Researcher: A lysine on a loop of the target, a bacterial Toprim domain-containing protein, sits between two aspartates of our starting nanobody.

The target sequence is MDGERIVIVEGITDKRKIKKILAEDIEIICTHGTLGIERMEELILDYNLDERRVYILVDEDDSGYKLRKQLTAELPHAVHIYIDKAFREVAATPEPELARALLNRHFKVKSIYLI

The starting nanobody is QVQLQESGGGLVQAGGSLRLSCAAAGRTDNIALMGWFRQAPGKEREFVGTMYLEDGDTYYADSVKGRFIISRDNAKNTVYLQMNSLKPEDTAVYYCAAIKMTGGPTKADVYWGQGTQVTVSS

Predicted starting complex, target first:
């Protein structure tokens, strides 16, 4: 699959934090919580997710588990990025931990966040 | 388990050039990136540049972009910093760092060299 990489997160705070850490230009889209069937279909079509390298990075709380399940059912090819569940939220995850999670999935990050 | 040794520092006049080396020894498998940081007296350590070892991609701080070039010698586990058009504000102790991914998906070890002094006179 040679499609452009795209990351799915829950909210704008998550997106801003990830953009700050990344050393490369990556498209990041926000679901703004869990999705109804129609919103899921719109997201897939609008962003051509079936043809892209999709990464799922969501919270380790009840809404995040539900959203990850929804996305997995529709996008079985997606790669999952996990934060330590002790932090519960992407936005609450320390920058070094989040940077390492991204690096582990072969995203290039600003090395200042790895130290 | 990784030892980093910088070399090549010294005194140079403004406008001059200098090449730093960082040799990695020990358990060097799974090093994801190597990079350079610097620290001037009374200041915090600042980022200079990084190379991702898988593909050789580099990125740099804005203050050195276009003047500094990171390269490597794969046969010797050595990363270099070619510093051109040096300015007095480049005066600092330069540190090599390596990031080695370990165990878990958010686990990495950071290794530092001892530093090498670069002094740029006007």
């Amino acid at each position: 699959m040679d499609g452009e990489r795209i990351v799915i997160v829950e909210g704008i705070t998550d997106k801003r934090k990830i953009k700050k850490i990344l050393a490369e230009d990556i498209e990041i889209i926000c679901t703004h919580g869990t999705l109804g069937i129609e919103r899921m279909e719109e997201l897939i079509l609008d962003y051509n997710l079936d043809e892209r390298r999709v990464y799922i990075l969501v919270d380790e709380d009840d809404s995040g588990y539900k959203l990850r399940k929804q996305l997995t059912a529709e996008l079985p090819h997606a790669v999952h990025i996990y934060i330590d569940k002790a932090f519960r939220e992407v936005a609450a995850t320390p920058e070094p931990e989040l940077a390492r999670a991204l690096l582990n999935r072969h995203f290039k990050v600003k090395s200042i966040y790895l130290i | 388990q990784v030892q980093l040794q910088e070399s090549g520092g010294g005194l140079v006049q403004a406008g001059g050039s200098l090449r730093l080396s960082c040799a990695a020894a020990g358990r060097t498998d799974n090093i994801a990136l190597m990079g350079w940081f610097r620290q001037a007296p009374g200041k915090e350590r600042e980022f200079v540049g990084t190379m991702y070892l898988e593909d050789g991609d580099t990125y740099y701080a804005d203050s050195v972009k276009g003047r500094f070039i990171i390269s490597r010698d794969n046969a010797k586990n050595t990363v270099y910093l070619q510093m051109n058009s040096l300015k007095p504000e480049d005066t600092a102790v330069y540190y090599c760092a390596a990031i080695k991914m370990t165990g878990g998906p958010t686990k990495a070890d950071v290794y530092w060299g001892q530093g090498t002094q670069v002094t740029v006179s006007s």

What surrounds that lysine?

Modeller: Every structure and outcome here is computed, not measured, and numbering runs sequentially along each chain. The lysine is the target's Lys108, paired with Asp55 and Asp57 of the binder's CDR2 loop. CDR3 lies along the target helix bearing Arg100, Leu103 and Asn104, while framework residues cover the target's terminal Ile115.

Researcher: What does glutamine in place of the binder's Glu54 do?

Modeller: Predicted affinity is essentially unchanged, so the starting design remains the incumbent, our best so far. Either side chain only grazes the target's His106 from CDR2, which suggests the charge contributes little.

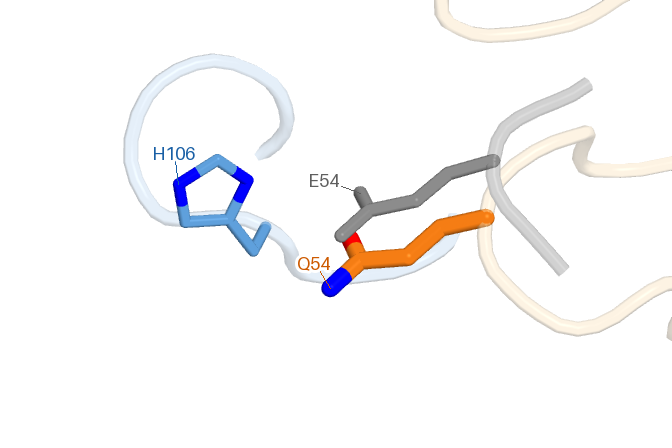
Glutamine in place of Glu54 near the target's His106, with the old side chain gray, the new one orange and target residues blue. Here and below, any dashes link polar atoms that lie close in one sampled model; some don't hold up in repeat predictions, and the text doesn't count them.

Researcher: And arginine in place of Pro105 with isoleucine in place of Thr106, in CDR3?

Modeller: The mutant has lower predicted affinity. Arginine hardly reaches the target. Isoleucine rests against the target's Glu97 but has no hydroxyl to keep threonine's hydrogen bond to it, though its backbone bonds to the target's Arg100. The binder's Tyr59 also loses hydrogen bonds. Either substitution could be responsible.

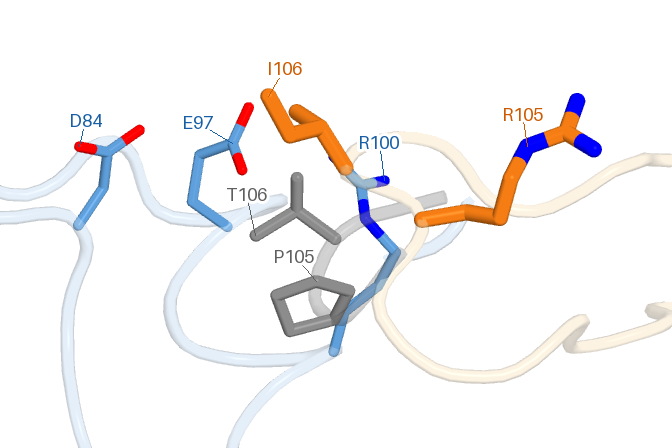
Arg105 and Ile106 with the target's Asp84, Glu97 and Arg100, the old binder laid onto the new pose.

Researcher: What about arginine in place of Tyr52 and asparagine in place of Asp57, in CDR2?

Modeller: Predicted affinity is far lower, and no reliable binding pose emerges. In the incumbent, Tyr52 lies against the target's Leu103 and Lys108 and hydrogen-bonds to its Val109 backbone. Replacing that ring with a positive charge while removing Asp57's salt bridge plausibly makes the lysine an unwelcome neighbour.

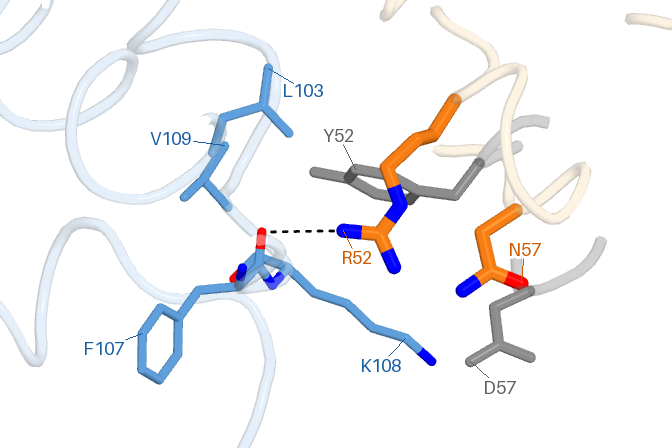
Arg52 and Asn57 with the target's Leu103, Phe107, Lys108 and Val109.

Researcher: Suppose CDR2 takes isoleucine in place of Thr50 and leucine in place of Tyr59.

Modeller: That lowers predicted affinity. Thr50 hydrogen-bonds to the target's Ser111, and Tyr59 to the target backbone from Val109 to Ser111. Neither replacement side chain can do this, and both largely lose touch with the target. New packing elsewhere apparently fails to compensate.

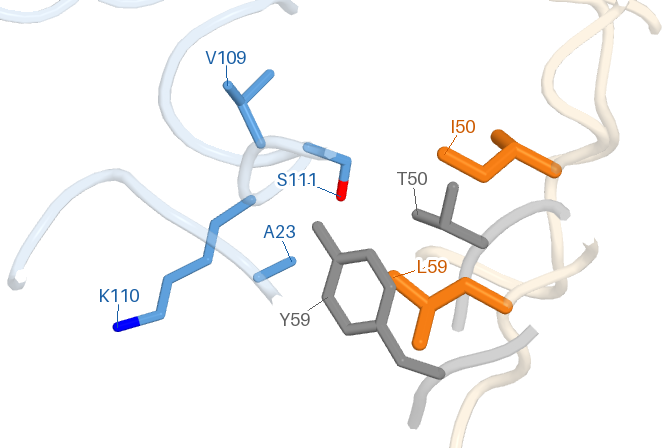
Ile50 and Leu59 with the target's Ala23, Val109, Lys110 and Ser111.

Researcher: How about isoleucine in place of Tyr52 with phenylalanine in place of Tyr59?

Modeller: Predicted affinity falls a long way, and the pose is too uncertain to read. Both tyrosines hydrogen-bond to the target's backbone in the incumbent. The replacements keep hydrophobic bulk without hydroxyls, so bulk alone seems insufficient.

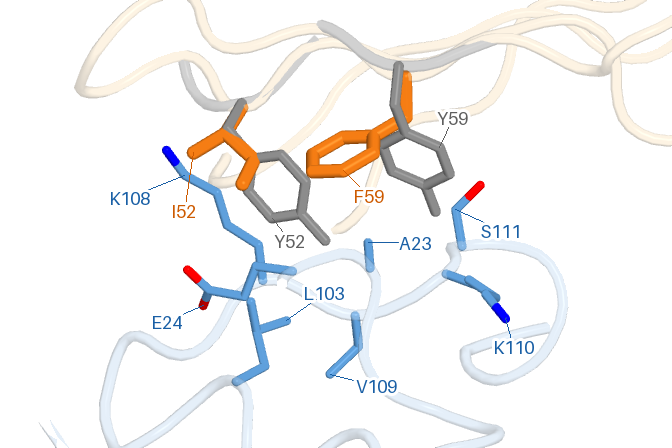
Ile52 and Phe59, laid onto the earlier pose, with the target's Ala23, Leu103 and Lys108 through Ser111.

Researcher: And arginine in place of Tyr52, paired with alanine in place of Glu54?

Modeller: Much lower predicted affinity, again without a trustworthy pose. Asp57 is intact here, and Glu54 makes only a glancing contact, so suspicion falls on losing Tyr52, although it is never replaced alone.

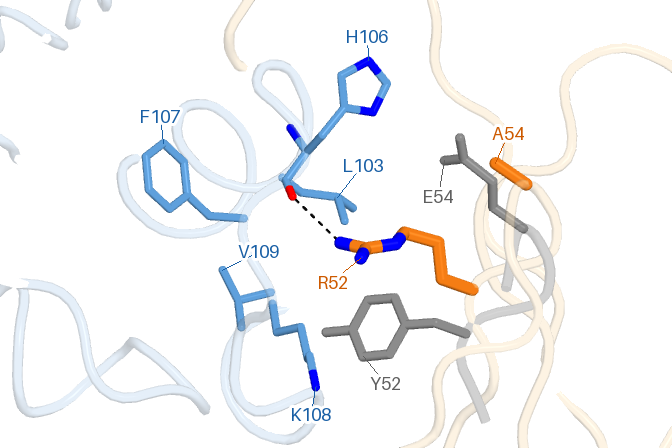
Arg52 and Ala54 with the target's Leu103 and His106 through Val109.

Researcher: What happens with proline in place of Lys107, in CDR3?

Modeller: Predicted affinity is higher, and this mutant becomes the incumbent. The lysine only brushes the target's Arg100, a like charge, whereas proline nestles against its Glu97, Arg100 and Ala101. The compact ring probably fits the helix surface and steadies the loop. The pose shifts too: the binder's Ile99 gains contact with the target's Leu103 and Ile115, while Tyr59 gives up some contacts.

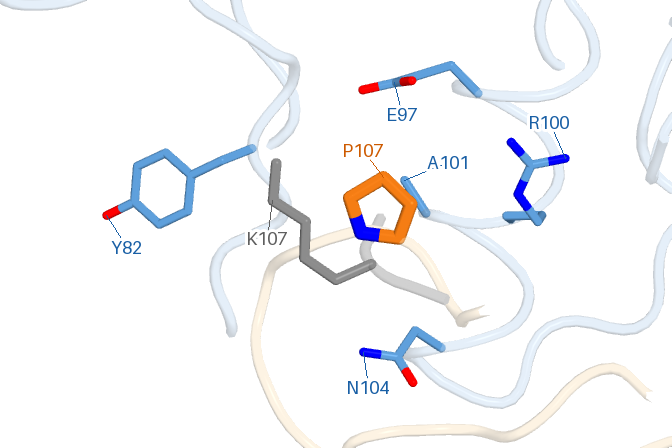
Pro107 with the target's Tyr82, Glu97, Arg100, Ala101 and Asn104, the old binder laid onto the new pose.

Researcher: What of leucine in place of Ala108 and alanine in place of Val110, also in CDR3?

Modeller: Predicted affinity drops sharply. Ala108 sits close enough to the target's Arg100 for backbone hydrogen bonds; leucine touches the helix but loses them, perhaps by holding the loop away. Trimming Val110 also removes its contact with the target's Arg100 and Ile115.

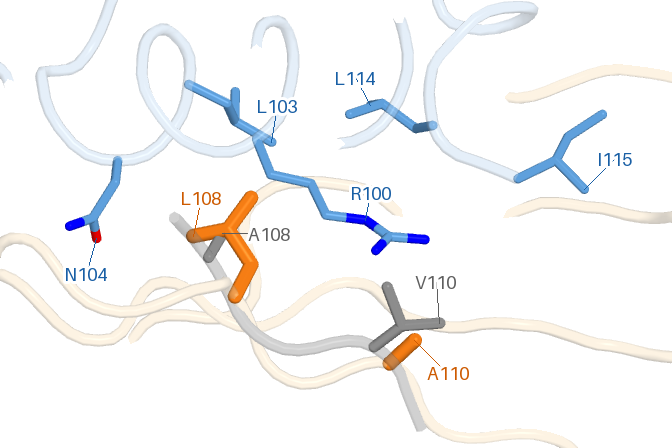
Leu108 and Ala110 with the target's Arg100, Leu103, Asn104, Leu114 and Ile115.

Researcher: And isoleucine in place of the binder's Thr106, by itself?

Modeller: Predicted affinity is about level, and the incumbent stays. In the shifted pose, this residue bonds to the target's Asn104 through its backbone, which isoleucine does equally well.

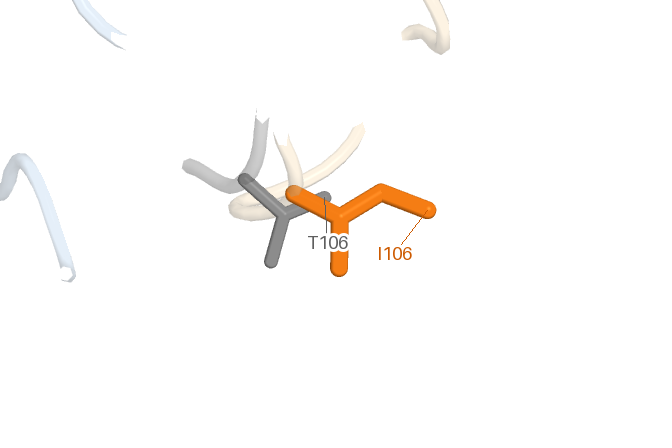
Isoleucine in place of Thr106, with no target residue close enough to be drawn.

Researcher: What about tyrosine in place of the binder's Pro107 and asparagine in place of its Ala108?

Modeller: This gives far lower predicted affinity. Proline's snug fit and alanine's backbone hydrogen bonds disappear, leaving both new residues just skimming the target's Arg100. Larger side chains probably cannot lie so close to the helix.

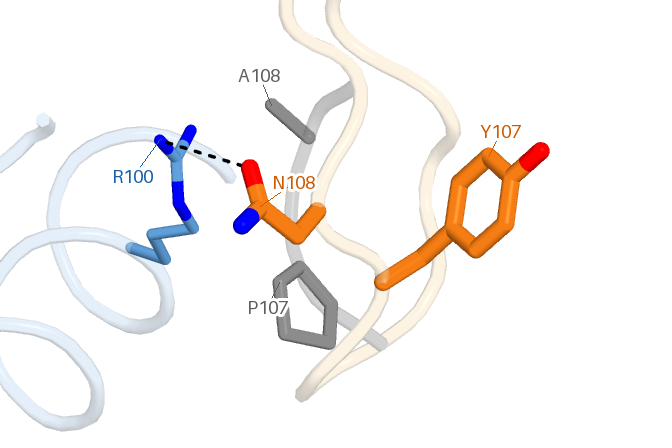
Tyr107 and Asn108 with the target's Arg100, the old binder laid onto the new pose.

Researcher: And leucine in place of Met101 with asparagine in place of Pro105, in CDR3?

Modeller: Predicted affinity rises, making this the incumbent. Leucine keeps methionine's contact with the target's Leu103 and Asn104, though not His106. Asparagine still leans on the target's Tyr82, trading proline's backbone hydrogen bond there for a bond to the target's Arg105. An amide suits that polar partner, but the credit belongs to the pair of substitutions.

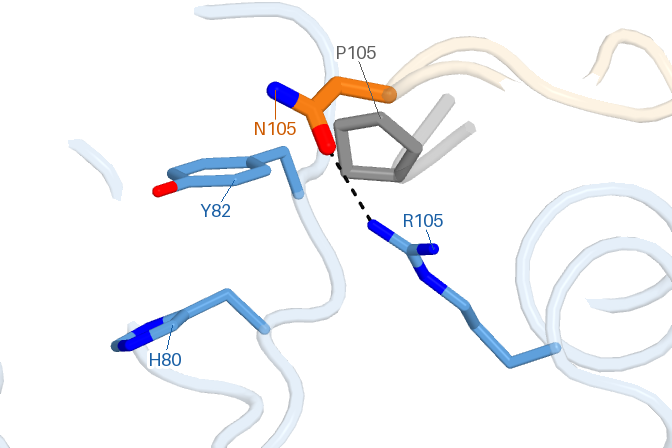
Asparagine in place of Pro105 with the target's His80, Tyr82 and Arg105.

Researcher: How does CDR3 fare with valine in place of Ile99 and lysine in place of Pro107?

Modeller: Predicted affinity is lower. Valine keeps the target's Leu114 but loses its Leu103. Lysine bonds to the target's Asn104 through its backbone but gives up proline's packing. Since this reverses the earlier helpful substitution, lysine is the likelier cause.

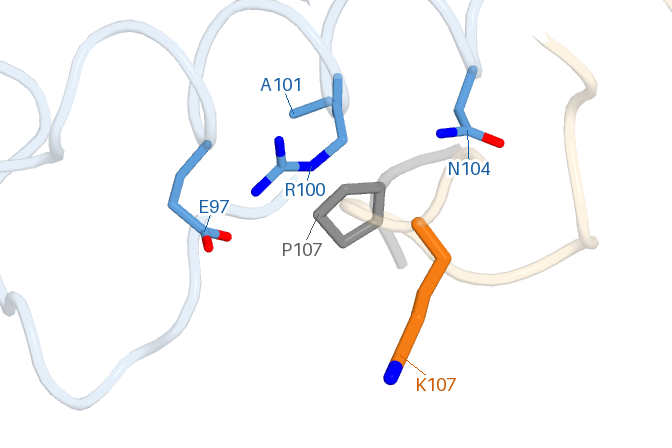
Lysine in place of Pro107 with the target's Glu97, Arg100, Ala101 and Asn104.

Researcher: And the binder with proline in place of Asp57 and valine in place of Ile99?

Modeller: Predicted affinity barely moves, so neither is kept. Proline swaps a salt bridge for packing against the target's Lys108, while valine holds the target's Leu103 but not Leu114. With Asp55 still present, the second aspartate appears dispensable.

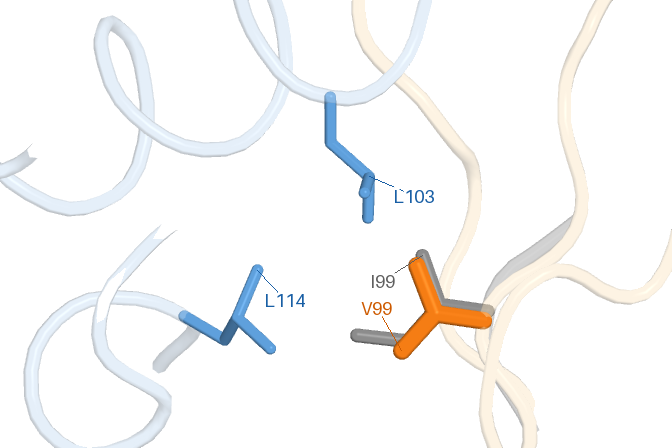
Valine in place of Ile99 with the target's Leu103 and Leu114.

Researcher: What about glutamine in place of the binder's Asp55 and asparagine in place of its Pro107?

Modeller: The result is lower predicted affinity. Neutral glutamine forfeits the salt bridge to the target's Lys108. Asparagine adds hydrogen bonds to the target's Glu97 and Ala101, but the binder's neighbouring Ala108 loses its own to the target's Arg100. Either loss could outweigh the new bonds.

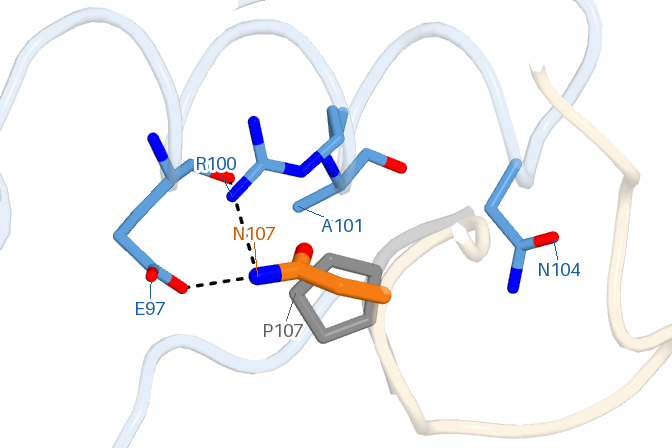
Asparagine in place of Pro107 with the target's Glu97, Arg100, Ala101 and Asn104.

Researcher: And alanine in place of Ile99 with lysine in place of Asp109, in CDR3?

Modeller: Predicted affinity is higher, and both carry forward into the new incumbent. Alanine gives up most of isoleucine's contact with the target's Leu103 and Leu114, and the binder's position 109 has no persistent partner before or after. Its Ala108 now reaches the target's Leu103, but the contacts do not really explain the gain.

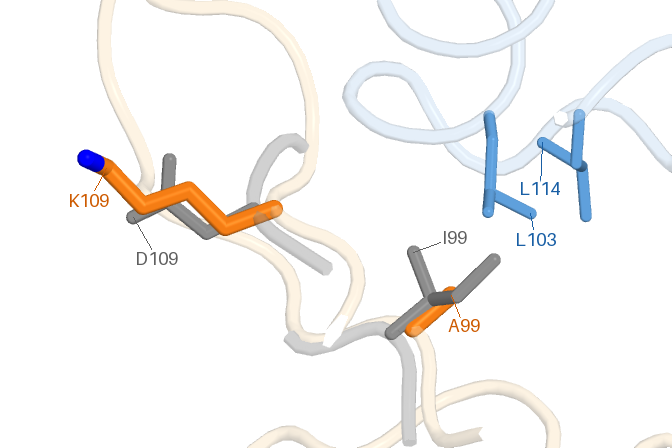
Ala99 and Lys109 with the target's Leu103 and Leu114.

Researcher: What do serine in place of Gly103 and proline in place of Ala108 do in CDR3?

Modeller: They lower predicted affinity greatly. Glycine's backbone hydrogen bond to the target's Asn104 disappears, perhaps because serine restricts the turn. Proline touches the helix but loses alanine's backbone bond to the target's Arg100, consistent with its lack of an amide hydrogen.

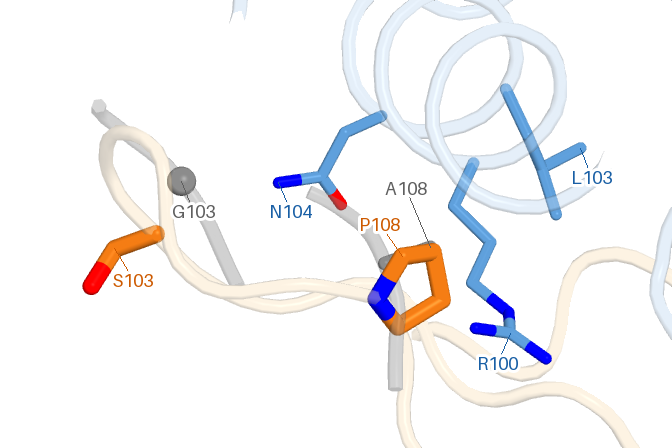
Ser103 and Pro108 with the target's Arg100, Leu103 and Asn104.

Researcher: And tryptophan in place of the binder's Val110?

Modeller: Predicted affinity goes down. Valine touches only the target's Arg100, while tryptophan also reaches its Leu114 and Ile115 and hydrogen-bonds to the Leu114 backbone. The contacts leave the decline unexplained; more contact need not mean a better fit.

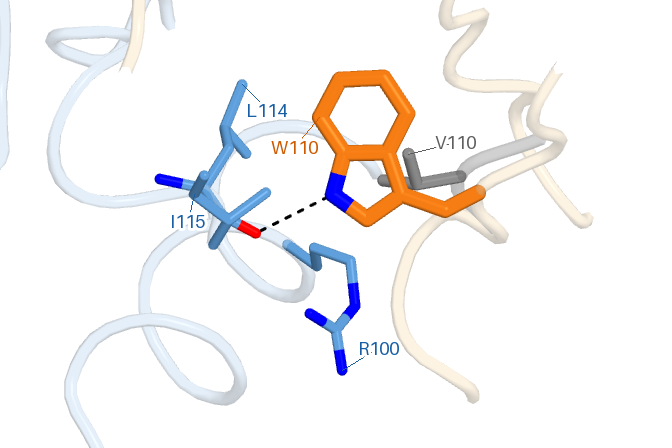
Trp110 with the target's Arg100, Leu114 and Ile115.

Researcher: What about lysine in place of Thr102, in CDR3?

Modeller: Lower predicted affinity. Threonine bonds to the target's Asn104 through both backbone and side chain, and lysine keeps only the backbone bond. The short hydroxyl-bearing side chain probably matters here.

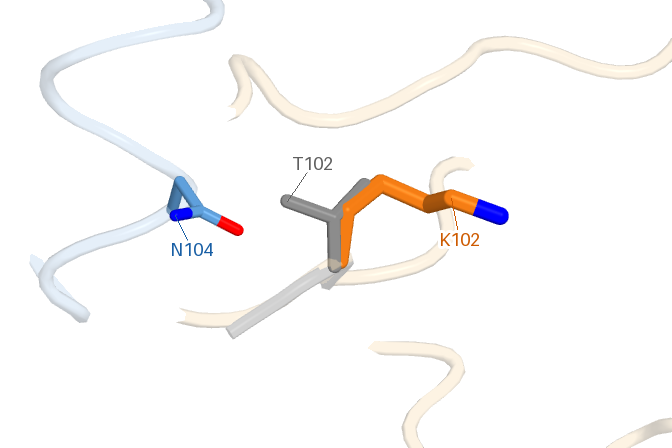
Lysine in place of Thr102 with the target's Asn104.

Researcher: Which design comes out best overall?

Modeller: The incumbent carrying Ala99, Leu101, Asn105, Pro107 and Lys109, all in CDR3. Its predicted affinity is far higher than the start's, and its interface is modelled with confidence.

Its sequence is QVQLQESGGGLVQAGGSLRLSCAAAGRTDNIALMGWFRQAPGKEREFVGTMYLEDGDTYYADSVKGRFIISRDNAKNTVYLQMNSLKPEDTAVYYCAAAKLTGGNTPAKVYWGQGTQVTVSS

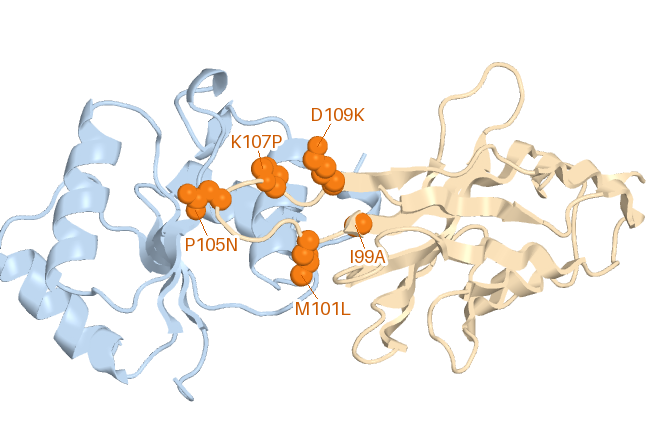
The final complex, target pale blue and binder pale orange, with side chains that differ from the start as orange spheres.

Researcher: So what does this target want from a binder?

Modeller: The predictions favor a CDR3 that hugs the target's helix, offering backbone hydrogen bonds to its Arg100 and Asn104. On the binder, that means proline at 107, small residues at 103 and 108, and threonine at 102, with leucine at 101 against the target's Leu103 and asparagine at 105 facing its Arg105.

In CDR2, they favor tyrosine at 52, an acid at 55 for the target's Lys108, and a hydroxyl at 50 for its Ser111, though these rest on paired substitutions. Framework side chains cover the target's Ile115, and binder positions 54, 57, 99 and 106 appear more forgiving. The predictions argue against replacing Tyr52, stripping CDR2 of its hydroxyls, putting lysine at 102 or 107, and adding bulk at 108 or 110.